# A minibinder for bacterial ribosomal protein bS20

The starting design was a 94-residue helical minibinder that rested its first and third helices against bS20, a protein of the bacterial small ribosomal subunit. Every structure and outcome here came from prediction, and no binding was measured.

Target sequence: MANHASAIKRHKQSEKRRERNTSVKSTVRTAVKKVKDAVAAGKADEAKTSLSNAVSELGKAASKGVIHRNNASRKAARLSKLVNEKAK

Starting design: HLSEEEKEEAEKEAEKKLKKMSKKLKKGVLDDIRDIEKKGVSKETKDKLYKVRDDFFDKADKIIDKVKGKPFVELEDELYEAVDKADAKLEDLQ

Predicted starting complex, target first:
Amino acid sequence: MANHASAIKRHKQSEKRRERNTSVKSTVRTAVKKVKDAVAAGKADEAKTSLSNAVSELGKAASKGVIHRNNASRKAARLSKLVNEKAK
Amino acid sequence: HLSEEEKEEAEKEAEKKLKKMSKKLKKGVLDDIRDIEKKGVSKETKDKLYKVRDDFFDKADKIIDKVKGKPFVELEDELYEAVDKADAKLEDLQ
């Protein structure tokens, strides 16, 4: 059975990890939105640049364990399809 | 303008592609759930993971059943939307 100080430490570490994961998820959502916005605006060069950044952010999130690698791959594949079909 | 024979052949090819895509997506979701479970999860979380699996598998099968009524591109998009929703639920359970 963990002592009182050990229980407090585990709780504080859990809160810190949760806050970091939320920040990483927010960064990913922002990057994905930039791709979608650039495609909707017909800005092909911006969409391609934004896609490269979104793929990078997805890879980082997967490496940190914030999202699963298969999830990151599926999101990247869908964004690439969107850019290739819509951003000319 | 497609003949009835060409339309039937296109539907069979689309169904084959959708089944292959569905199988790949299902395997990916199962692998992700297995990896989450290996980290040690409560029974409540395990039950929620299995519900996400079951809901996605059911949705994917129903999408494939629509092959005679919709173009492949639309059904492909539905599959991606379905797995995206499953992925969001799995992210919340990690």

The site comprised a target loop, Gly65 to His68, and the basic helix after it. On binder helix 1, Asp32 and Asp35 hydrogen-bonded to target His68, and Asp32 and the Gly28 backbone to Asn70. Target Arg74 lay among binder Leu25, Asp32, Val83 and Asp87. On helix 3, Tyr80 leaned on target Arg78, while Glu76 and Glu91 paired with Lys81 and Lys75, respectively.

## Asp84→Glu/Asp87→Trp

Modelling suggested that Asp84→Glu/Asp87→Trp hindered recognition of the target. Binder Asp87 had formed a salt bridge with target Arg74 and rested against Asn71, while Asp84 only grazed Lys75 and Arg78. The mutant could not be placed reliably. Exchanging a charge partner for a bulky indole may have mattered, but the substitutions were not separated.

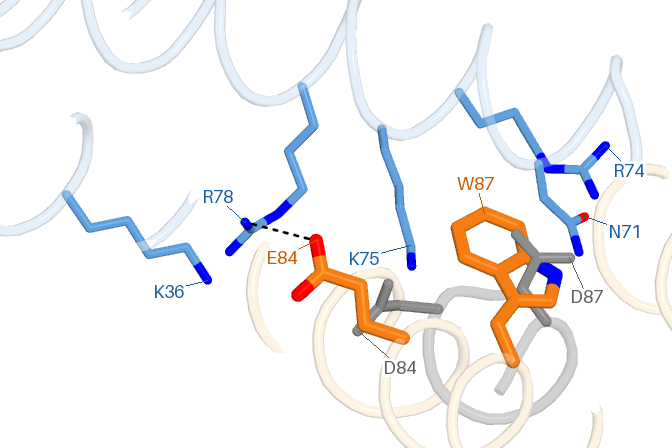
Asp84→Glu/Asp87→Trp near target Asn71, Arg74, Lys75 and Arg78, with old side chains gray, new ones orange and target residues blue. In every panel, a dashed line is a polar contact in that particular model; the text follows the consensus of the predictions, so the two can differ.

## Asp32→His

With Asp32→His introduced, predicted affinity rose sharply. The helix 1 aspartate's hydrogen bonds and salt bridge gave way to simple packing against target His68. Elsewhere, binder Asp35 paired with Arg69, and Tyr80 and Asp84 engaged Arg74 as Leu25 left it. The imidazole may have suited His68 while letting the neighbouring residues settle better. This mutant became the working design.

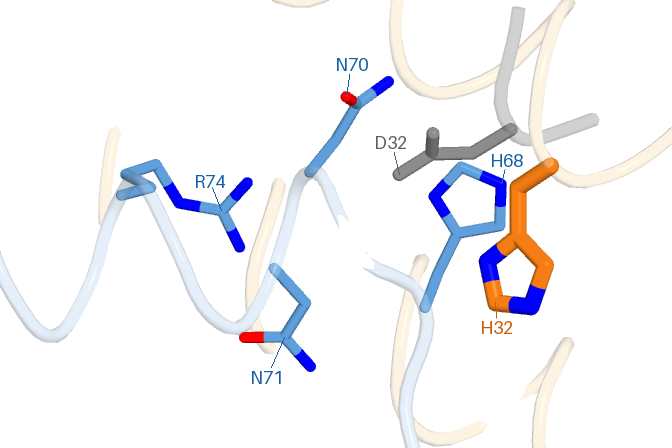
Asp32→His with target His68, Asn70, Asn71 and Arg74.

## Asp77→Glu/Glu91→Leu

The Asp77→Glu/Glu91→Leu mutant was expected to bind much more weakly. On helix 3, Asp77 had paired with target Arg78, and Glu91 had paired with Lys25, hydrogen-bonded to Asn71 and touched Ile67. Leucine cannot make those polar contacts, and glutamate lengthens the reach at 77, but no dependable complex emerged to show which mattered.

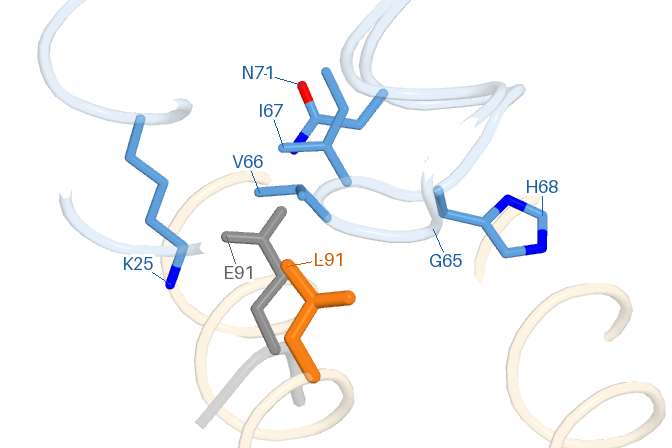
Glu91→Leu with target Lys25, Asn71 and the Gly65–His68 loop.

## Asp31→Lys

The model indicated that Asp31→Lys impaired recognition. Both side chains only skirted target Asn70, but the salt bridge from binder Asp35 to Arg69 disappeared, and a new one from Asp92 to Lys25 did not compensate. A positive charge on helix 1 was probably unwelcome so near this basic surface.

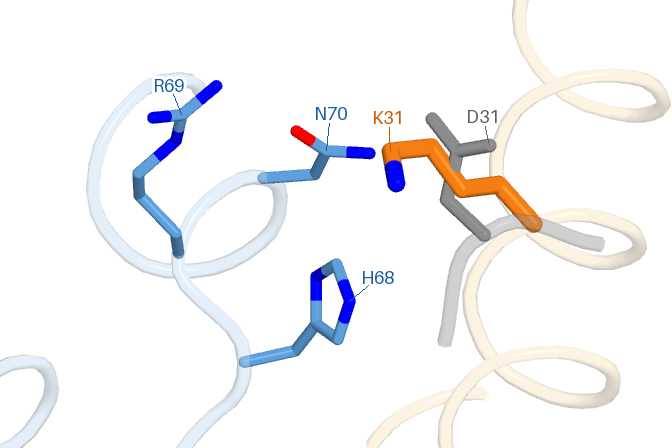
Asp31→Lys with target His68, Arg69 and Asn70.

## Gly28→Asp/Glu91→Gln

Predicted affinity increased with Gly28→Asp/Glu91→Gln. Where glycine had hardly reached target Asn70, Asp28 packed against it, hydrogen-bonded to it and paired with Arg74. Gln91 gave up Lys25 and Asn71, instead bonding to the Gly65 backbone and lying against Val66 and Ile67. Binder Asp31 and Asp87 gained hydrogen bonds to Asn70 and Asn71, respectively. Both substitutions entered the working design, their individual shares unresolved.

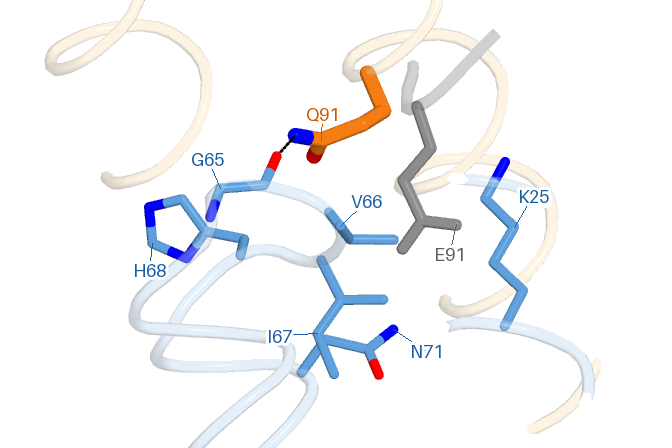
Glu91→Gln with target Lys25, Asn71 and the Gly65–His68 loop.

## Gln91→Ala

With Gln91→Ala in place, the binder was expected to bind about as well as before. Alanine kept none of the glutamine's contacts with the target loop, so these apparently contributed little. The preceding gain may therefore have come from adding Asp28 or removing Glu91. The working design retained Gln91.

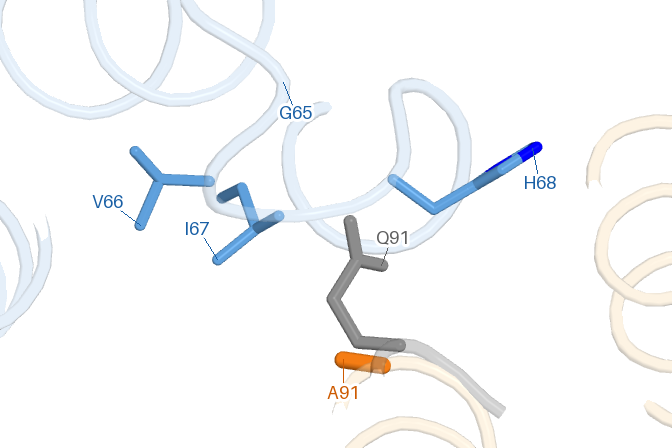
Gln91→Ala beside target Gly65, Val66, Ile67 and His68.

## Tyr80→His/Asp84→Pro

Modelling suggested that Tyr80→His/Asp84→Pro severely hindered recognition. Binder Tyr80 had lain against target Arg74 and Arg78, and Asp84 had bonded to Asn71 and paired with Arg74 and Lys75. The mutant's position was uncertain. Proline removes the charge and tends to disrupt helices, although the smaller ring at 80 could also have contributed.

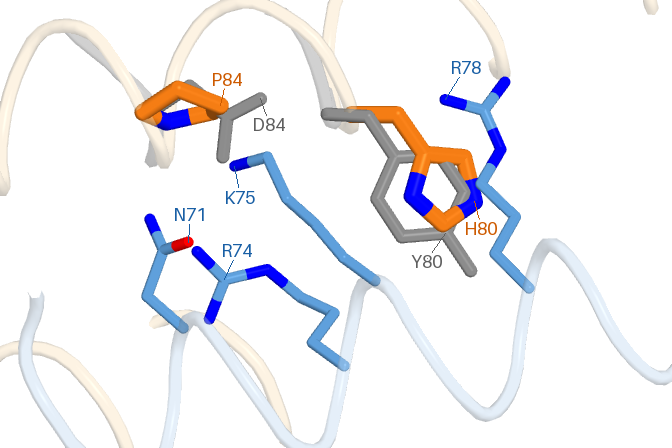
Tyr80→His/Asp84→Pro laid onto the earlier pose, with target Asn71, Arg74, Lys75 and Arg78.

## Tyr80→Arg

With Tyr80→Arg introduced, computed affinity fell. The arginine still touched target Arg78 but brought a like charge close to it and no longer packed against Arg74. Binder Asp77 also lost its salt bridge to Arg78. A neutral aromatic ring seemed a better neighbour for the two target arginines.

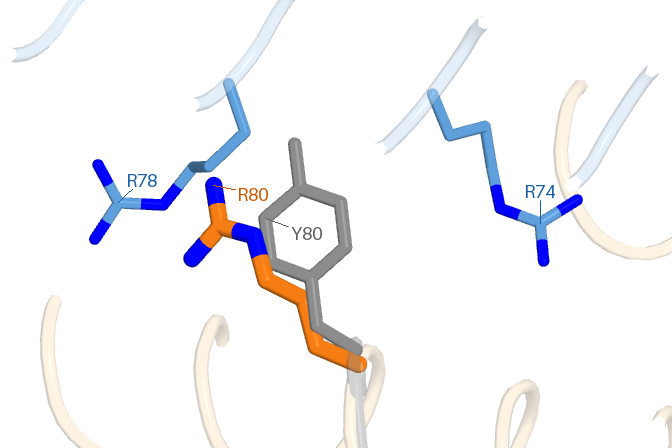
Tyr80→Arg with target Arg74 and Arg78.

## Asp84→Trp

The Asp84→Trp mutant was predicted to bind far worse, and it yielded no reliable arrangement. Tryptophan could not reproduce the aspartate's salt bridges to target Arg74 and Lys75, and its bulk may have crowded the space beside Asn71.

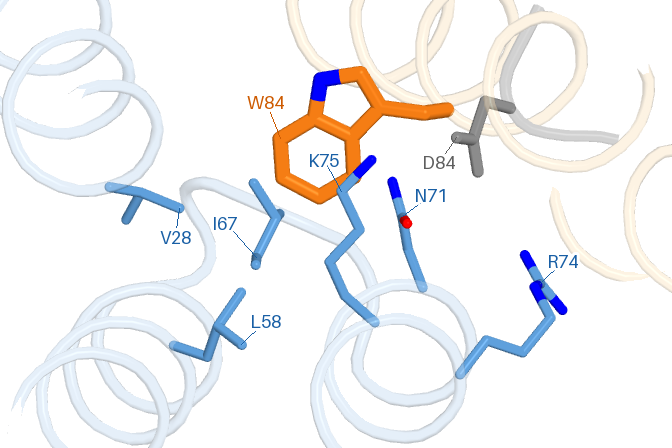
Asp84→Trp with target residues including Ile67, Asn71, Arg74 and Lys75.

## His32→Met

The model indicated that His32→Met greatly weakened recognition. Binder His32 had only packed against target His68, yet without it the complex could not be modelled with confidence. A flexible, nonpolar chain apparently could not stand in for the flat, polar ring.

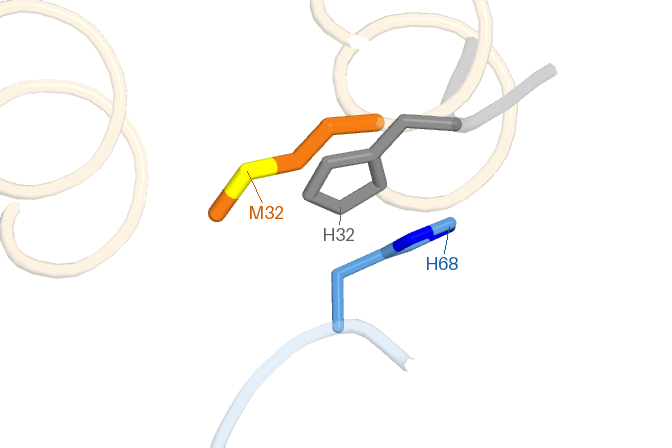
His32→Met beside target His68.

## Leu25→Met

Predicted affinity held steady with Leu25→Met. On helix 1, methionine rested against target Arg74, which leucine had only brushed. Binder Asp87 gained packing against Asn71, while Asp31 lost its hydrogen bond to Asn70. These changes may have offset one another, and Leu25 stayed.

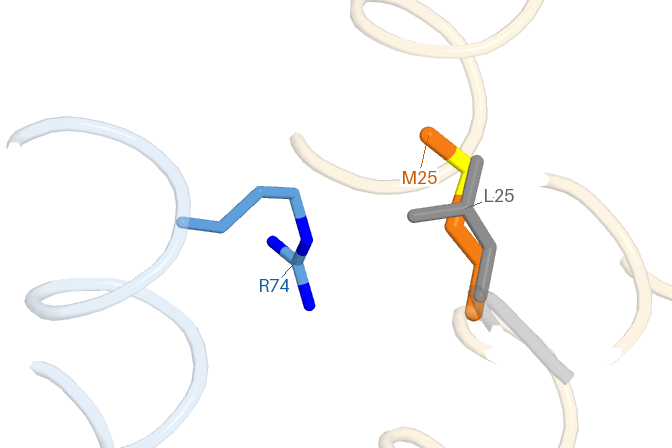
Leu25→Met beside target Arg74.

## Asp31→Thr/Tyr80→Glu

With Asp31→Thr/Tyr80→Glu in place, weaker binding was expected. Glu80 traded the ring's packing for salt bridges to target Arg74 and Lys75, and binder Glu76 paired with Arg78. However, Thr31 only skimmed the target, and the hydrogen bonds to Asn70 from both 31 and 28 vanished. The added ion pairs did not make up for the combined losses.

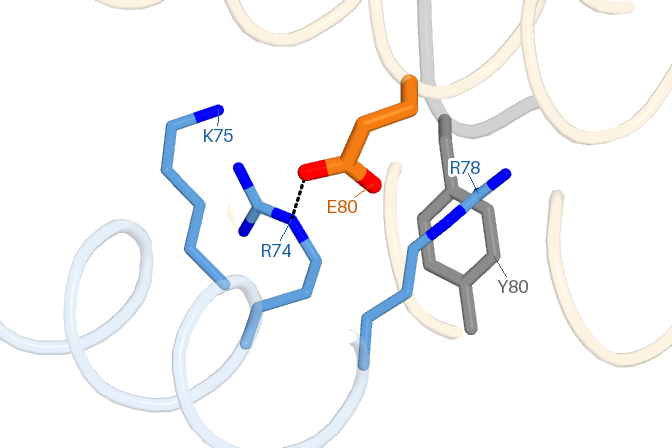
Tyr80→Glu with target Arg74, Lys75 and Arg78.

## Asp84→Tyr

Modelling suggested that Asp84→Tyr strongly hindered recognition. Tyrosine lay against target Arg74 and Lys75 but forfeited both salt bridges and the hydrogen bond to Asn71. Binder Asp31 also let go of Asn70. As with tryptophan, an aromatic side chain seemed a poor replacement for a compact carboxylate here, despite extra packing by Leu25 and Asp87.

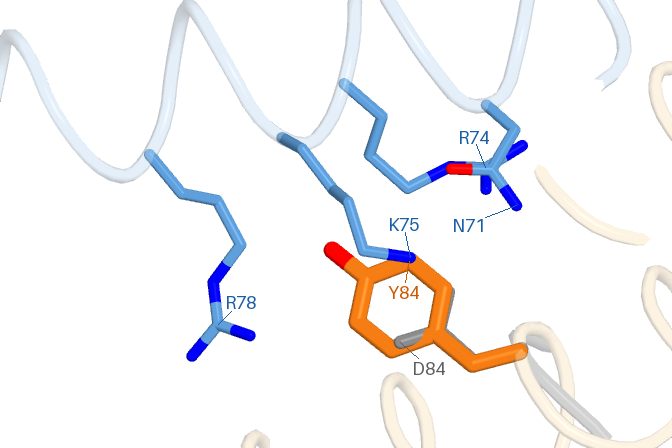
Asp84→Tyr with target Asn71, Arg74, Lys75 and Arg78.

## His32→Gln/Asp87→Ser

With His32→Gln/Asp87→Ser introduced, predicted affinity declined. The binder adopted a different pose, in which Gln32 had no lasting target contact and Ser87 only grazed target Gly65. Losing either the His68 packing on helix 1 or the bonds to Asn71 and Arg74 on helix 3 could have caused the shift.

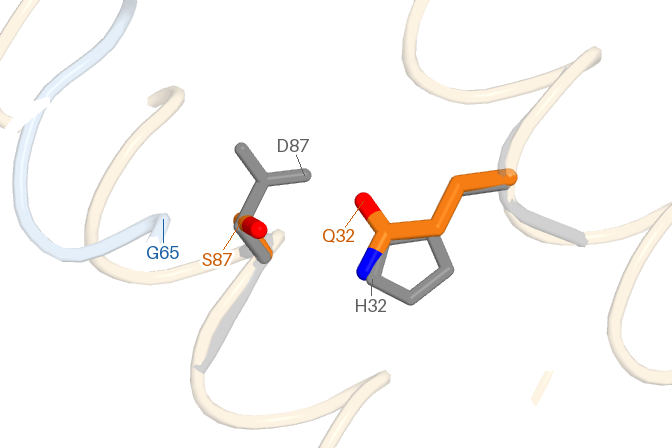
His32→Gln/Asp87→Ser with the old binder laid onto the new pose, near target Gly65.

## His32→Tyr/Asp84→Val

The His32→Tyr/Asp84→Val mutant was expected to bind much worse and had no well-defined placement. It enlarged the ring facing target His68 and removed the charge facing Arg74 and Lys75. Both positions had been sensitive to single substitutions, so this pair could not show whether tyrosine was tolerable at 32.

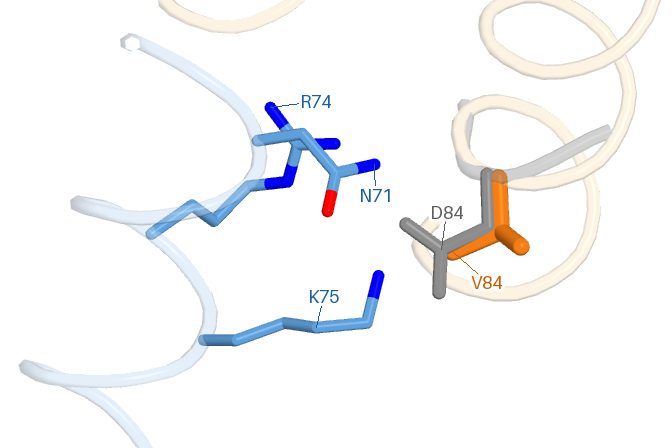
Asp84→Val laid onto the earlier pose, with target Asn71, Arg74 and Lys75.

## Met21→Leu/Ala88→Asp

The model indicated that Met21→Leu/Ala88→Asp enhanced recognition. Neither position, on helices 1 and 3 respectively, touched the target consistently before or after, so contacts did not explain the gain. Altered packing within the binder or longer-range attraction to the basic target were possibilities. Both substitutions were carried into the working design.

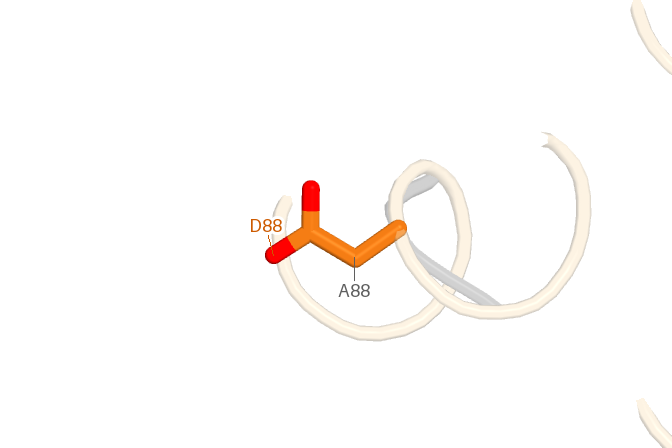
Ala88→Asp, with no target residue close enough to be drawn.

## His32→Asn/Val83→Tyr

Computed affinity dropped steeply with His32→Asn/Val83→Tyr, and no trustworthy complex was obtained. Asparagine removed the ring that met target His68, while tyrosine added bulk where binder Val83 had fitted against Arg74. Either could have been responsible.

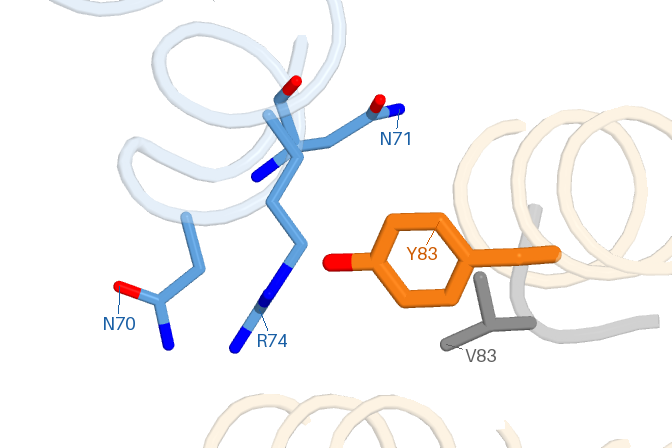
Val83→Tyr with target Asn70, Asn71 and Arg74.

## Asp87→Ile

With Asp87→Ile in place, binding was predicted to be far weaker. The aspartate had hydrogen-bonded to target Asn71 and paired with Arg74, whereas isoleucine made no stable contact and the binder moved to another pose. The carboxylate therefore appeared to help hold helix 3 in position.

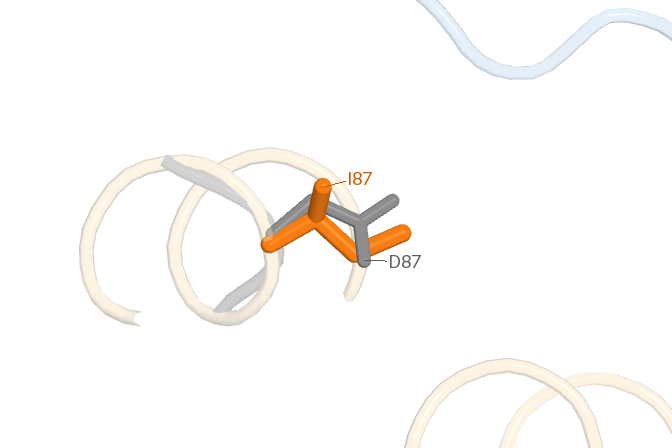
Asp87→Ile with the old binder laid onto the new pose and no target residue close enough to be drawn.

## The resulting design

The best design carried Met21→Leu/Gly28→Asp/Asp32→His/Ala88→Asp/Glu91→Gln. Its interface was confidently modelled, and it was predicted to bind far better than the starting design.

Final design: HLSEEEKEEAEKEAEKKLKKLSKKLKKDVLDHIRDIEKKGVSKETKDKLYKVRDDFFDKADKIIDKVKGKPFVELEDELYEAVDKADDKLQDLQ

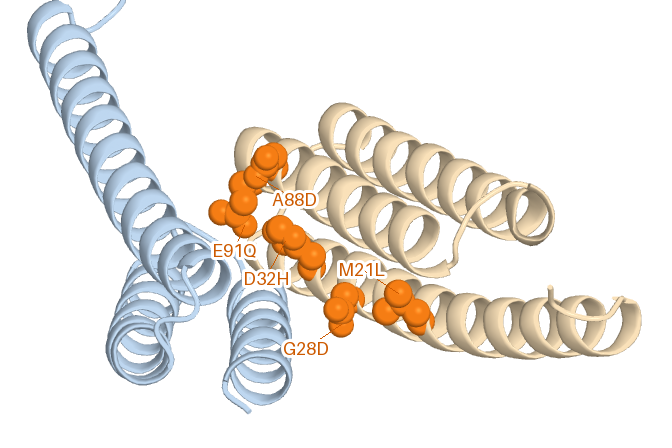
The whole final complex, with the target pale blue, the binder pale orange and side chains that differ from the start as orange spheres.

## What the target wants

The predictions favored short acidic side chains around the target's basic helix. Binder Asp28, Asp84 and Asp87 surrounded Arg74, each also hydrogen-bonding to Asn70 or Asn71, and Asp84 reached Lys75 as well. Single substitutions gave the clearest support for Asp84 and Asp87. At the flanks, Asp31 met target Asn70, Asp35 met His68 and Arg69, and Asp77 met Arg78.

Acid was not preferred everywhere. At binder position 32, facing target His68, histidine far outperformed both aspartate and methionine. Tyr80 suited the surface of Arg74 and Arg78, with Val83 packing alongside, although valine was never replaced alone. Position 25 accepted leucine or methionine, and 91 accepted glutamine or alanine. Leu21 and Asp88 were favored as a pair, without steady target contact.

The predictions argued against positive charge at 31 or 80, aromatic bulk at 84, a hydrophobic replacement at 87, and giving up His32.